The target is a bacterial ferredoxin.

Target sequence: MAFVVAEPCIKCKYTDCVEVCPVDCFHEGPNFLVIDPDECIDCTLCEPECPVTAIFREEELPEKWEHYTELNADLSQDWPVITEQKDPPPDADEWAEVEEKYEHLER

Starting nanobody, numbered sequentially along its chain: EVQLVESGGGLVQPGGSLTLSCAASGFTFSTSFMAWYRQAPGKKRELVAYILDDGKTNYMKSVKGRFTISRDNAKNSVYLQMNSLRAEDTAVYYCAALDLSRRELYWGQGTLVTVSS

Co-folded model of the target and the binder:
Amino acid sequence: MAFVVAEPCIKCKYTDCVEVCPVDCFHEGPNFLVIDPDECIDCTLCEPECPVTAIFREEELPEKWEHYTELNADLSQDWPVITEQKDPPPDADEWAEVEEKYEHLER
Amino acid sequence: EVQLVESGGGLVQPGGSLTLSCAASGFTFSTSFMAWYRQAPGKKRELVAYILDDGKTNYMKSVKGRFTISRDNAKNSVYLQMNSLRAEDTAVYYCAALDLSRRELYWGQGTLVTVSS
Repeated sequence: MAFVVAEPCIKCKYTDCVEVCPVDCFHEGPNFLVIDPDECIDCTLCEPECPVTAIFREEELPEKWEHYTELNADLSQDWPVITEQKDPPPDADEWAEVEEKYEHLER
Repeated sequence: EVQLVESGGGLVQPGGSLTLSCAASGFTFSTSFMAWYRQAPGKKRELVAYILDDGKTNYMKSVKGRFTISRDNAKNSVYLQMNSLRAEDTAVYYCAALDLSRRELYWGQGTLVTVSS
């Protein structure tokens, strides 16, 4: 139905996906991005832009990351919209291939 | 009324080439993002390629290097050049427009591409 930003984005936050979103449905936190599922128009343009392959169709989200669907919906209500690409955190490349990053999410 | 009309589909042998065209009307073409999607039998519709209003493009991995998307704002048209076609490229190809001012995704009727010996 909509797209979901999953765990690989945590601590990376490259924001390449923001540039191609036609409806500005991305919201930013300190070290993560989320998609507002009510604003997403399911265009799929953001998926190939993510350097760490963090963006999935809701129905294709790996089972281990199913909780990111609700997390995206919840956090998008609290976090400000982001409309322009930004530089990633300086240590983003160090975290790009790190697994099990949920505990590092900053609200 | 937004209209997107695809053409150029047909039957082609593996290794062959086709050019798909999409004529657009009813919206501001020059500021819209344009894309091609495809749907094979029994599969979900998937993004093939897109082109932004500033000309930036991207492609799904399986077609990168073989397909080229382009646009002609004077003719309100978008094109998909398909080279080195494979059987797995067989699908109905859809032109789509992402109209930023209306925040909507519009679809054409589709054009069938069959790659078969």

All structures and binding outcomes here are computed predictions, not measurements.

## Mutant 1

Would ordering p.Glu104Pro get me a better or worse binder than the starting design, the first baseline?

Far worse; predicted binding drops sharply. The binder's Glu104, in CDR3, has no lasting target contact, yet the mutant cannot be placed reliably on ferredoxin. Contacts do not explain this, though proline's rigid backbone may distort the loop.

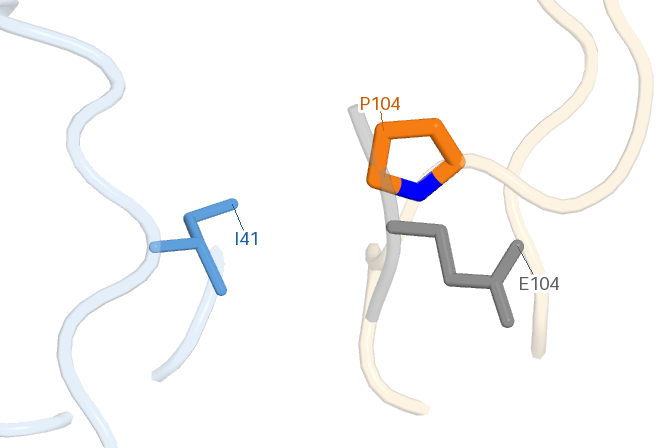
The p.Glu104Pro replacement is shown with target Ile41, the old side chain in gray, the new one in orange and the target in blue. The close-ups each come from a single predicted structure, whose polar contacts are dashed; the description keeps to bonds found in a majority of the models.

## Mutant 2

Suppose p.Leu105Phe were present. Would the nanobody become a poorer binder?

Yes, it is predicted to be poorer. Leu105 in CDR3 only grazes target Ile41 and Cys43, and with phenylalanine no dependable binding arrangement emerges. A rigid ring may be too bulky here.

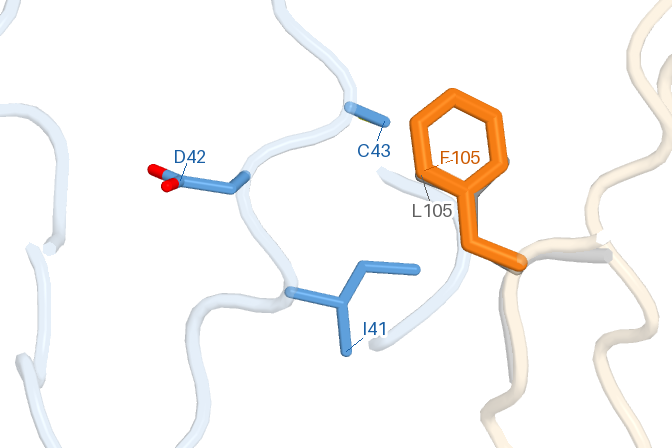
The p.Leu105Phe replacement is shown with target Ile41, Asp42 and Cys43.

## Mutant 3

How would p.Leu98Ile change engagement with the target?

It strengthens predicted engagement and becomes the baseline. Leu98 in CDR3 rests against target Pro22, Cys43 and Leu45, whereas isoleucine keeps only Pro22 and Leu45. No added contact explains the gain; branching nearer the backbone may fit this nonpolar patch better.

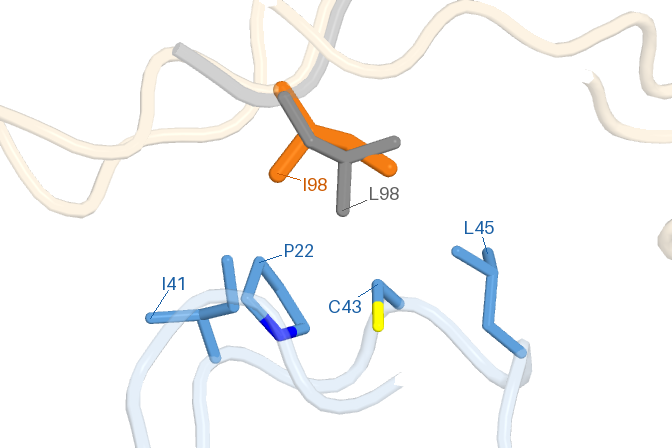
The p.Leu98Ile replacement appears with target Pro22, Ile41, Cys43 and Leu45.

## Mutant 4

Is p.Tyr50Phe harmful or helpful?

Helpful, according to the prediction, and it is carried forward. Tyr50 in CDR2 lies against target Val20 and Leu45 and hydrogen-bonds to Glu49. Phenylalanine gives up that bond but packs against all of these residues, and binder Lys56 gains packing with target Glu19. This partly nonpolar site seems to prefer a ring without a hydroxyl.

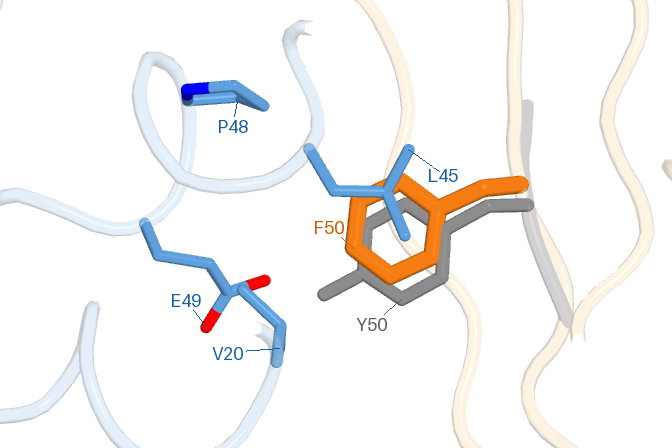
The p.Tyr50Phe replacement appears with target Val20, Leu45, Pro48 and Glu49.

## Mutant 5

If I order p.Phe33Tyr/p.Leu105Ile, should I expect better or worse binding than the baseline?

Better; predicted binding improves, and both replacements join the baseline. At position 33 in CDR1, either ring meets target Pro22 and Leu45. In CDR3, Leu105 only brushes target Ile41, Asp42 and Cys43, while isoleucine settles against Ile41 and Cys43. Binder Asn58 also gains packing with target Pro48. Closer packing may be responsible, but neither replacement can be credited alone.

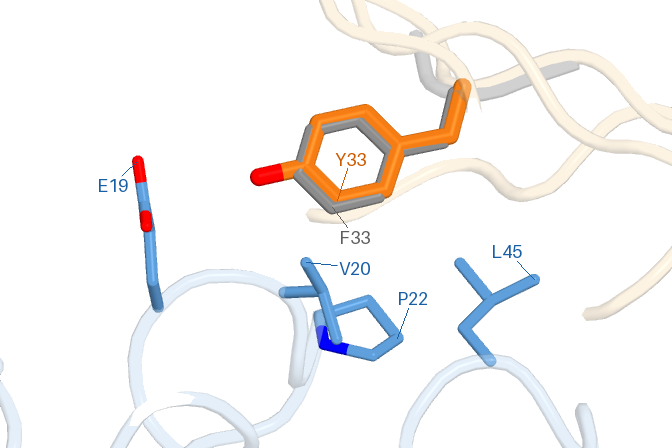
The p.Phe33Tyr replacement is drawn with target Glu19, Val20, Pro22 and Leu45.

## Mutant 6

With p.Leu52Gln in place, would this be a poorer binder?

Yes, a far poorer one in the prediction. Leu52 in CDR2 skims target Val20 and Leu45; glutamine skims Glu19 and Val20. Binder Leu47 and Phe50 lose packing with target Thr44 and Glu49, respectively. Binder Lys44 shifts its salt bridge from target Glu59 to Glu60, and Lys56 gains one with target Glu19. A polar group beside the nonpolar patch may unsettle the wider interface.

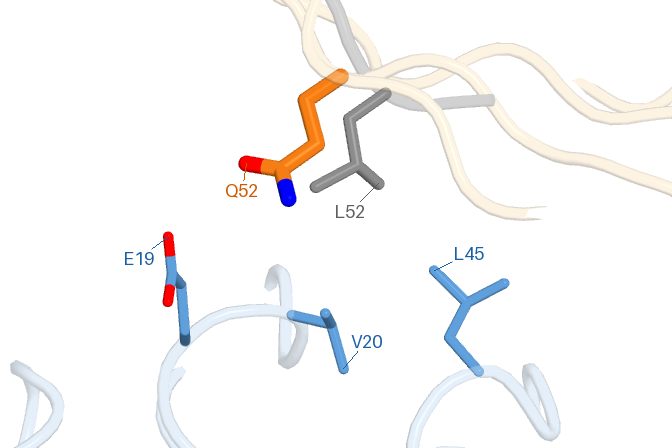
The p.Leu52Gln replacement is drawn with target Glu19, Val20 and Leu45.

## Mutant 7

What would p.Tyr33Asn do to engagement with ferredoxin?

It greatly weakens modelled engagement. Tyr33 in CDR1 covers target Pro22 and Leu45, while the mutant finds no convincing placement. Small, polar asparagine probably cannot supply the ring's broad packing surface.

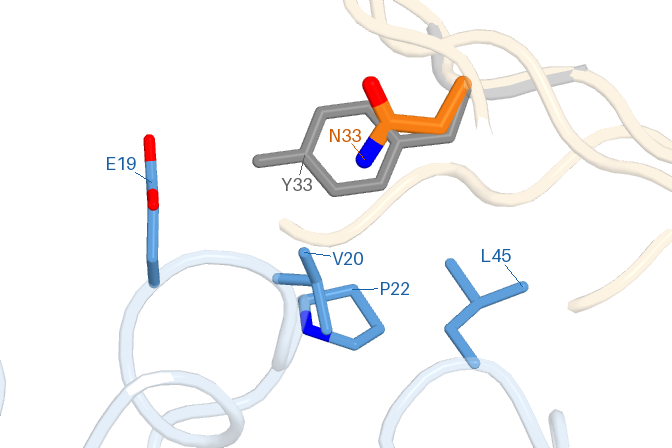
The p.Tyr33Asn mutant is laid onto the baseline's pose, with target Glu19, Val20, Pro22 and Leu45.

## Mutant 8

Does p.Ile105Val help or harm?

It harms predicted binding. Ile105 in CDR3 reaches target Ile41 and Cys43, but valine, a carbon shorter, reaches only Ile41. Losing Cys43 is a plausible cause.

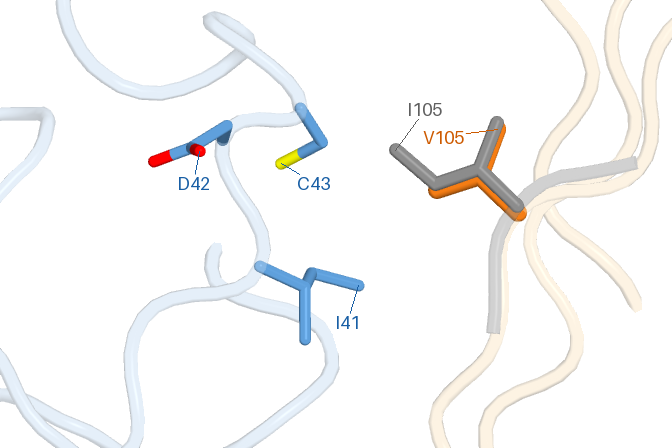
The p.Ile105Val replacement is shown with target Ile41, Asp42 and Cys43.

## Mutant 9

I'm considering ordering p.Ile98Trp. Does it bind better or worse than the baseline?

Much worse; computed binding falls steeply. Ile98 in CDR3 fits against target Pro22 and Leu45, and tryptophan leaves the complex without a reliable arrangement. Its large double ring probably overfills the space.

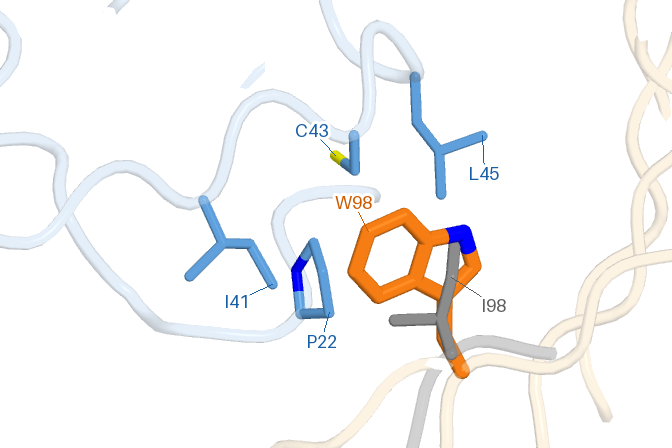
The p.Ile98Trp replacement appears with target Pro22, Ile41, Cys43 and Leu45.

## Mutant 10

Suppose the nanobody carried p.Arg103Asn. Would it bind more poorly?

Yes, it is expected to. Arg103 in CDR3 leans on target Val23, hydrogen-bonds to its backbone and forms a salt bridge with Glu39. Asparagine retains only the Val23 packing, presumably lacking the reach and charge for the rest.

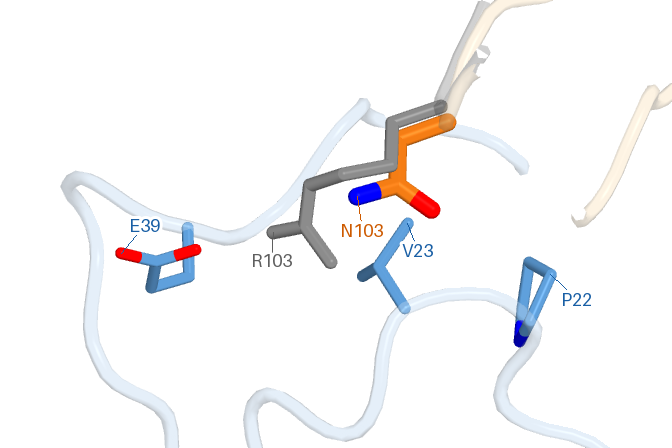
The p.Arg103Asn replacement appears with target Pro22, Val23 and Glu39.

## Mutant 11

How would p.Leu52Asp/p.Leu100Met alter engagement?

It weakens predicted engagement severely. In CDR2, aspartate loses Leu52's faint contact with target Val20 and Leu45; in CDR3, methionine preserves Leu100's packing against target Pro22. As with p.Leu52Gln, binder Leu47 and Phe50 lose packing with target Thr44 and Glu49, while binder Lys44 and Lys56 change their salt bridging. The resemblance points toward position 52, although the replacements are not separated.

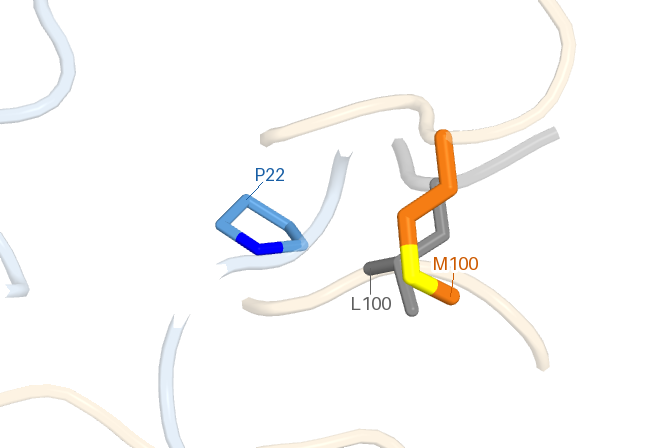
The p.Leu100Met replacement is drawn with target Pro22.

## Mutant 12

Is p.Ile98Tyr helpful or harmful?

Very harmful, as modelled. Isoleucine's fit against target Pro22 and Leu45 gives way to an uncertain placement of the whole nanobody. Together with the tryptophan result, this suggests that this CDR3 position has no room for large rings.

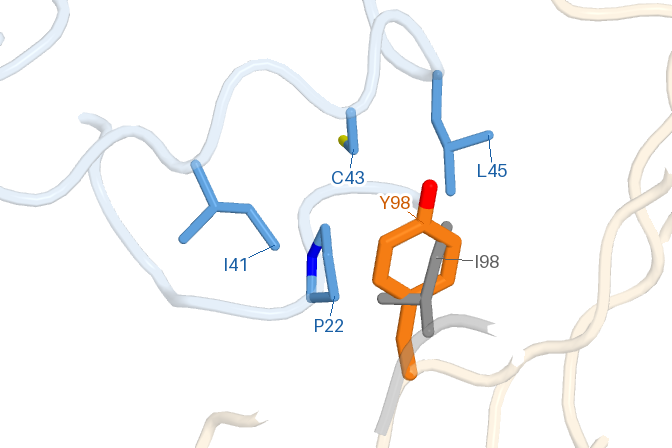
The p.Ile98Tyr replacement is drawn with target Pro22, Ile41, Cys43 and Leu45.

## Mutant 13

Would ordering p.Asp54Lys/p.Glu104Met get me better or worse binding than the baseline?

Better; predicted binding improves, and this mutant becomes the baseline. Position 54 in CDR2 has no persistent target contact before or after, and position 104 in CDR3 merely grazes target Ile41 either way. Binder Tyr33 even loses packing with target Leu45, so contacts do not explain the gain. A more positive binder may suit this acidic target, but the individual contributions are unknown.

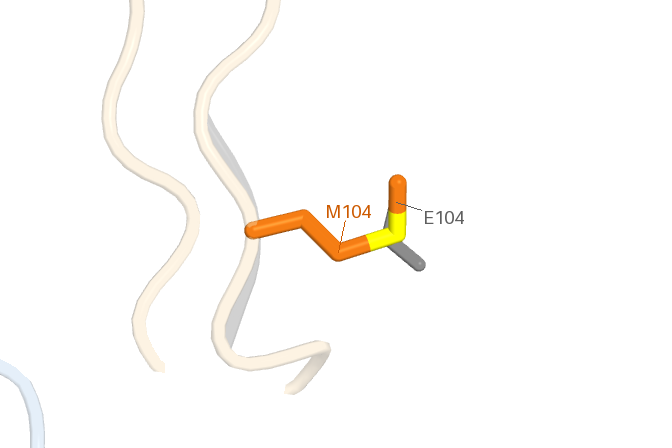
The p.Glu104Met replacement is shown with no target residue close enough to draw.

## Mutant 14

If p.Asn58Leu/p.Arg103Trp were present, would the binder be poorer?

Yes, far poorer by prediction. In the baseline, Asn58 in CDR2 lies against target Pro48 and hydrogen-bonds to its backbone and to Glu49. Arg103 in CDR3 touches target Val23 and bonds to its backbone. The mutant has no trustworthy bound position. Lost hydrogen bonds or added bulk could be responsible, at either site.

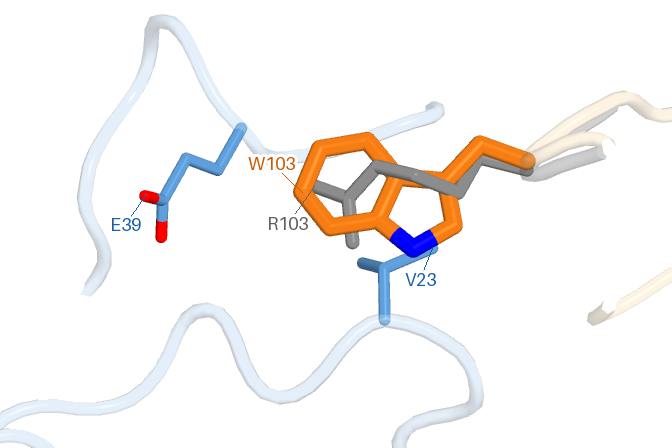
The p.Arg103Trp replacement is shown with target Val23 and Glu39.

## Mutant 15

How would p.Ile105Met affect engagement with the target?

It leaves computed engagement about the same, and the baseline keeps isoleucine. Methionine at this CDR3 position holds target Cys43 but lets go of Ile41. Binder Tyr37, Lys44 and Asn58 also lose packing with target Cys43, Glu59 and Pro48, respectively, without evident cost. Set beside valine, this suggests that reaching Cys43 matters more here than reaching Ile41.

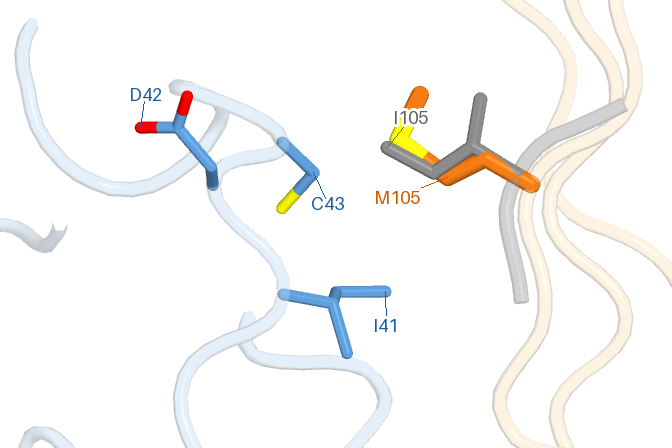
The p.Ile105Met replacement appears with target Ile41, Asp42 and Cys43.

## Mutant 16

Would p.Lys56Val be harmful or helpful?

Harmful, the prediction indicates. Lys56 in CDR2 runs along target Glu19 and Val20 and forms a salt bridge with Glu49; short, uncharged valine makes no consistent contact. Binder Tyr37, Lys44 and Asn58 lose the same packing as in the previous mutant, where it is tolerated, so losing lysine's own contacts is the likelier cause.

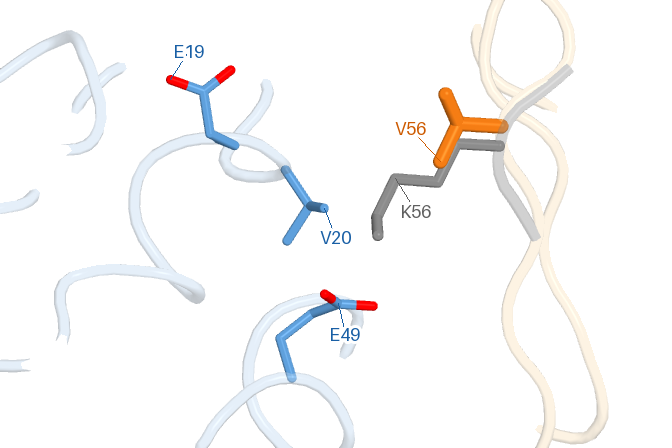
The p.Lys56Val replacement appears with target Glu19, Val20 and Glu49.

## Mutant 17

I'm weighing an order for p.Tyr33Asp. Does it bind better or worse than the baseline?

Far worse; expected binding drops heavily. Tyr33 in CDR1 rests on target Pro22, whereas aspartate holds no stable contact. As with asparagine, losing the ring probably hurts, and a negative charge facing an acidic target may add to the cost.

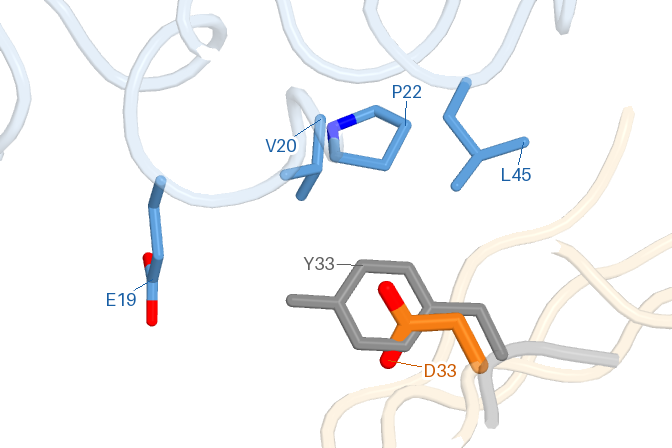
The p.Tyr33Asp replacement is drawn with target Glu19, Val20, Pro22 and Leu45.

## Mutant 18

Suppose p.Phe50Tyr/p.Lys56Arg were introduced. Would binding be poorer?

Yes, it is predicted to be. In CDR2, tyrosine keeps Phe50's contact with target Val20 and Leu45 but trades Glu49 packing for a hydrogen bond. Arginine preserves Lys56's salt bridge to target Glu49 without its packing along Glu19 and Val20. Binder Asn58 loses its packing and backbone bond with target Pro48. This mutant alone cannot apportion the loss.

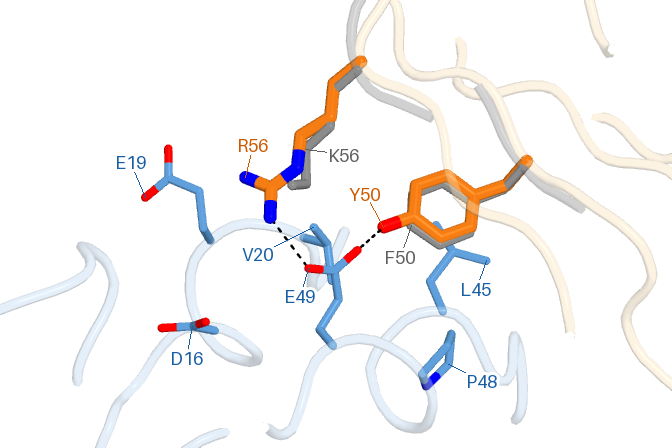
The p.Phe50Tyr/p.Lys56Arg replacements are shown with target Asp16, Glu19, Val20, Leu45, Pro48 and Glu49.

## Mutant 19

How would p.Phe50Tyr alone change engagement?

It weakens predicted engagement. Binder Phe50 presses against target Val20, Leu45 and Glu49; tyrosine packs only against Leu45 and hydrogen-bonds to Glu49. Binder Asn58 again loses its hold on target Pro48. The hydroxyl seems to cost more in surrounding contacts than its bond returns.

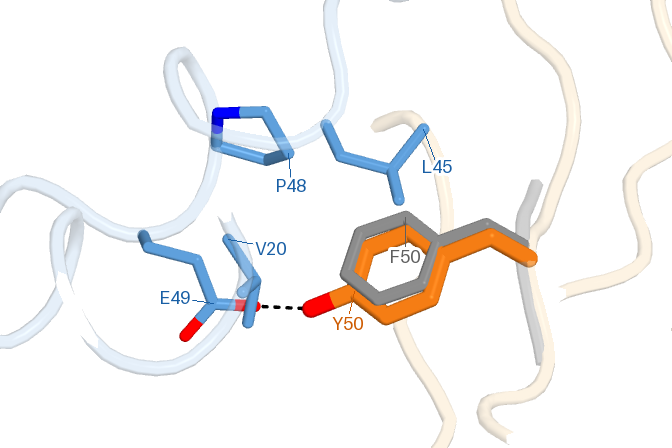
The p.Phe50Tyr replacement is shown with target Val20, Leu45, Pro48 and Glu49.

## What the predictions favor

The best design is mutant 13, which carries p.Phe33Tyr/p.Tyr50Phe/p.Asp54Lys/p.Leu98Ile/p.Glu104Met/p.Leu105Ile. It is predicted to bind far better than the start, with a confidently modelled interface.

Its sequence: EVQLVESGGGLVQPGGSLTLSCAASGFTFSTSYMAWYRQAPGKKRELVAFILDKGKTNYMKSVKGRFTISRDNAKNSVYLQMNSLRAEDTAVYYCAAIDLSRRMIYWGQGTLVTVSS

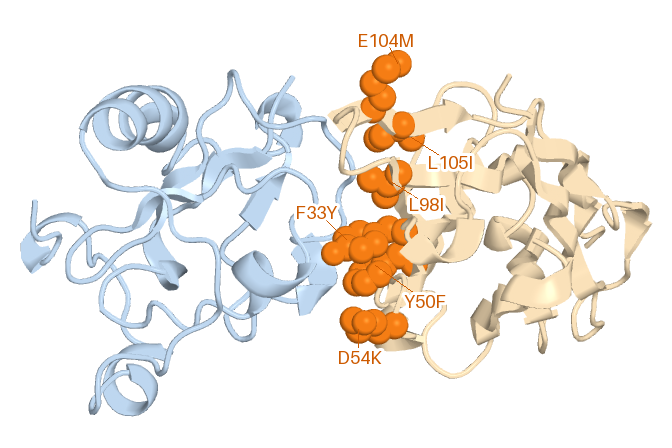
The final complex shows the target in pale blue and the binder in pale orange, with side chains that differ from the start as orange spheres.

The predictions favor closely fitted nonpolar side chains over target Val20, Pro22, Cys43 and Leu45. On the binder, that means an aromatic ring at 33, phenylalanine at 50, leucine at 52, isoleucine at 98, and isoleucine or methionine at 105. Leu100 and the framework residues Tyr37 and Leu47 complete this surface.

Around it, they favor keeping binder Lys56 paired with target Glu49 and binder Arg103 bonded to the target's Val23 backbone. Binder Asn58 bonds to target Pro48 and Glu49, and framework Lys44 pairs with target Glu59, though neither is tested alone. Exchanging the binder's acidic residues at 54 and 104 for lysine and methionine is favored as a pair.

In the binder, the predictions argue against large rings at 98, phenylalanine or valine at 105, small polar residues at 33, polar residues at 52, a hydroxyl at 50, short uncharged side chains at 56 or 103, and proline at 104.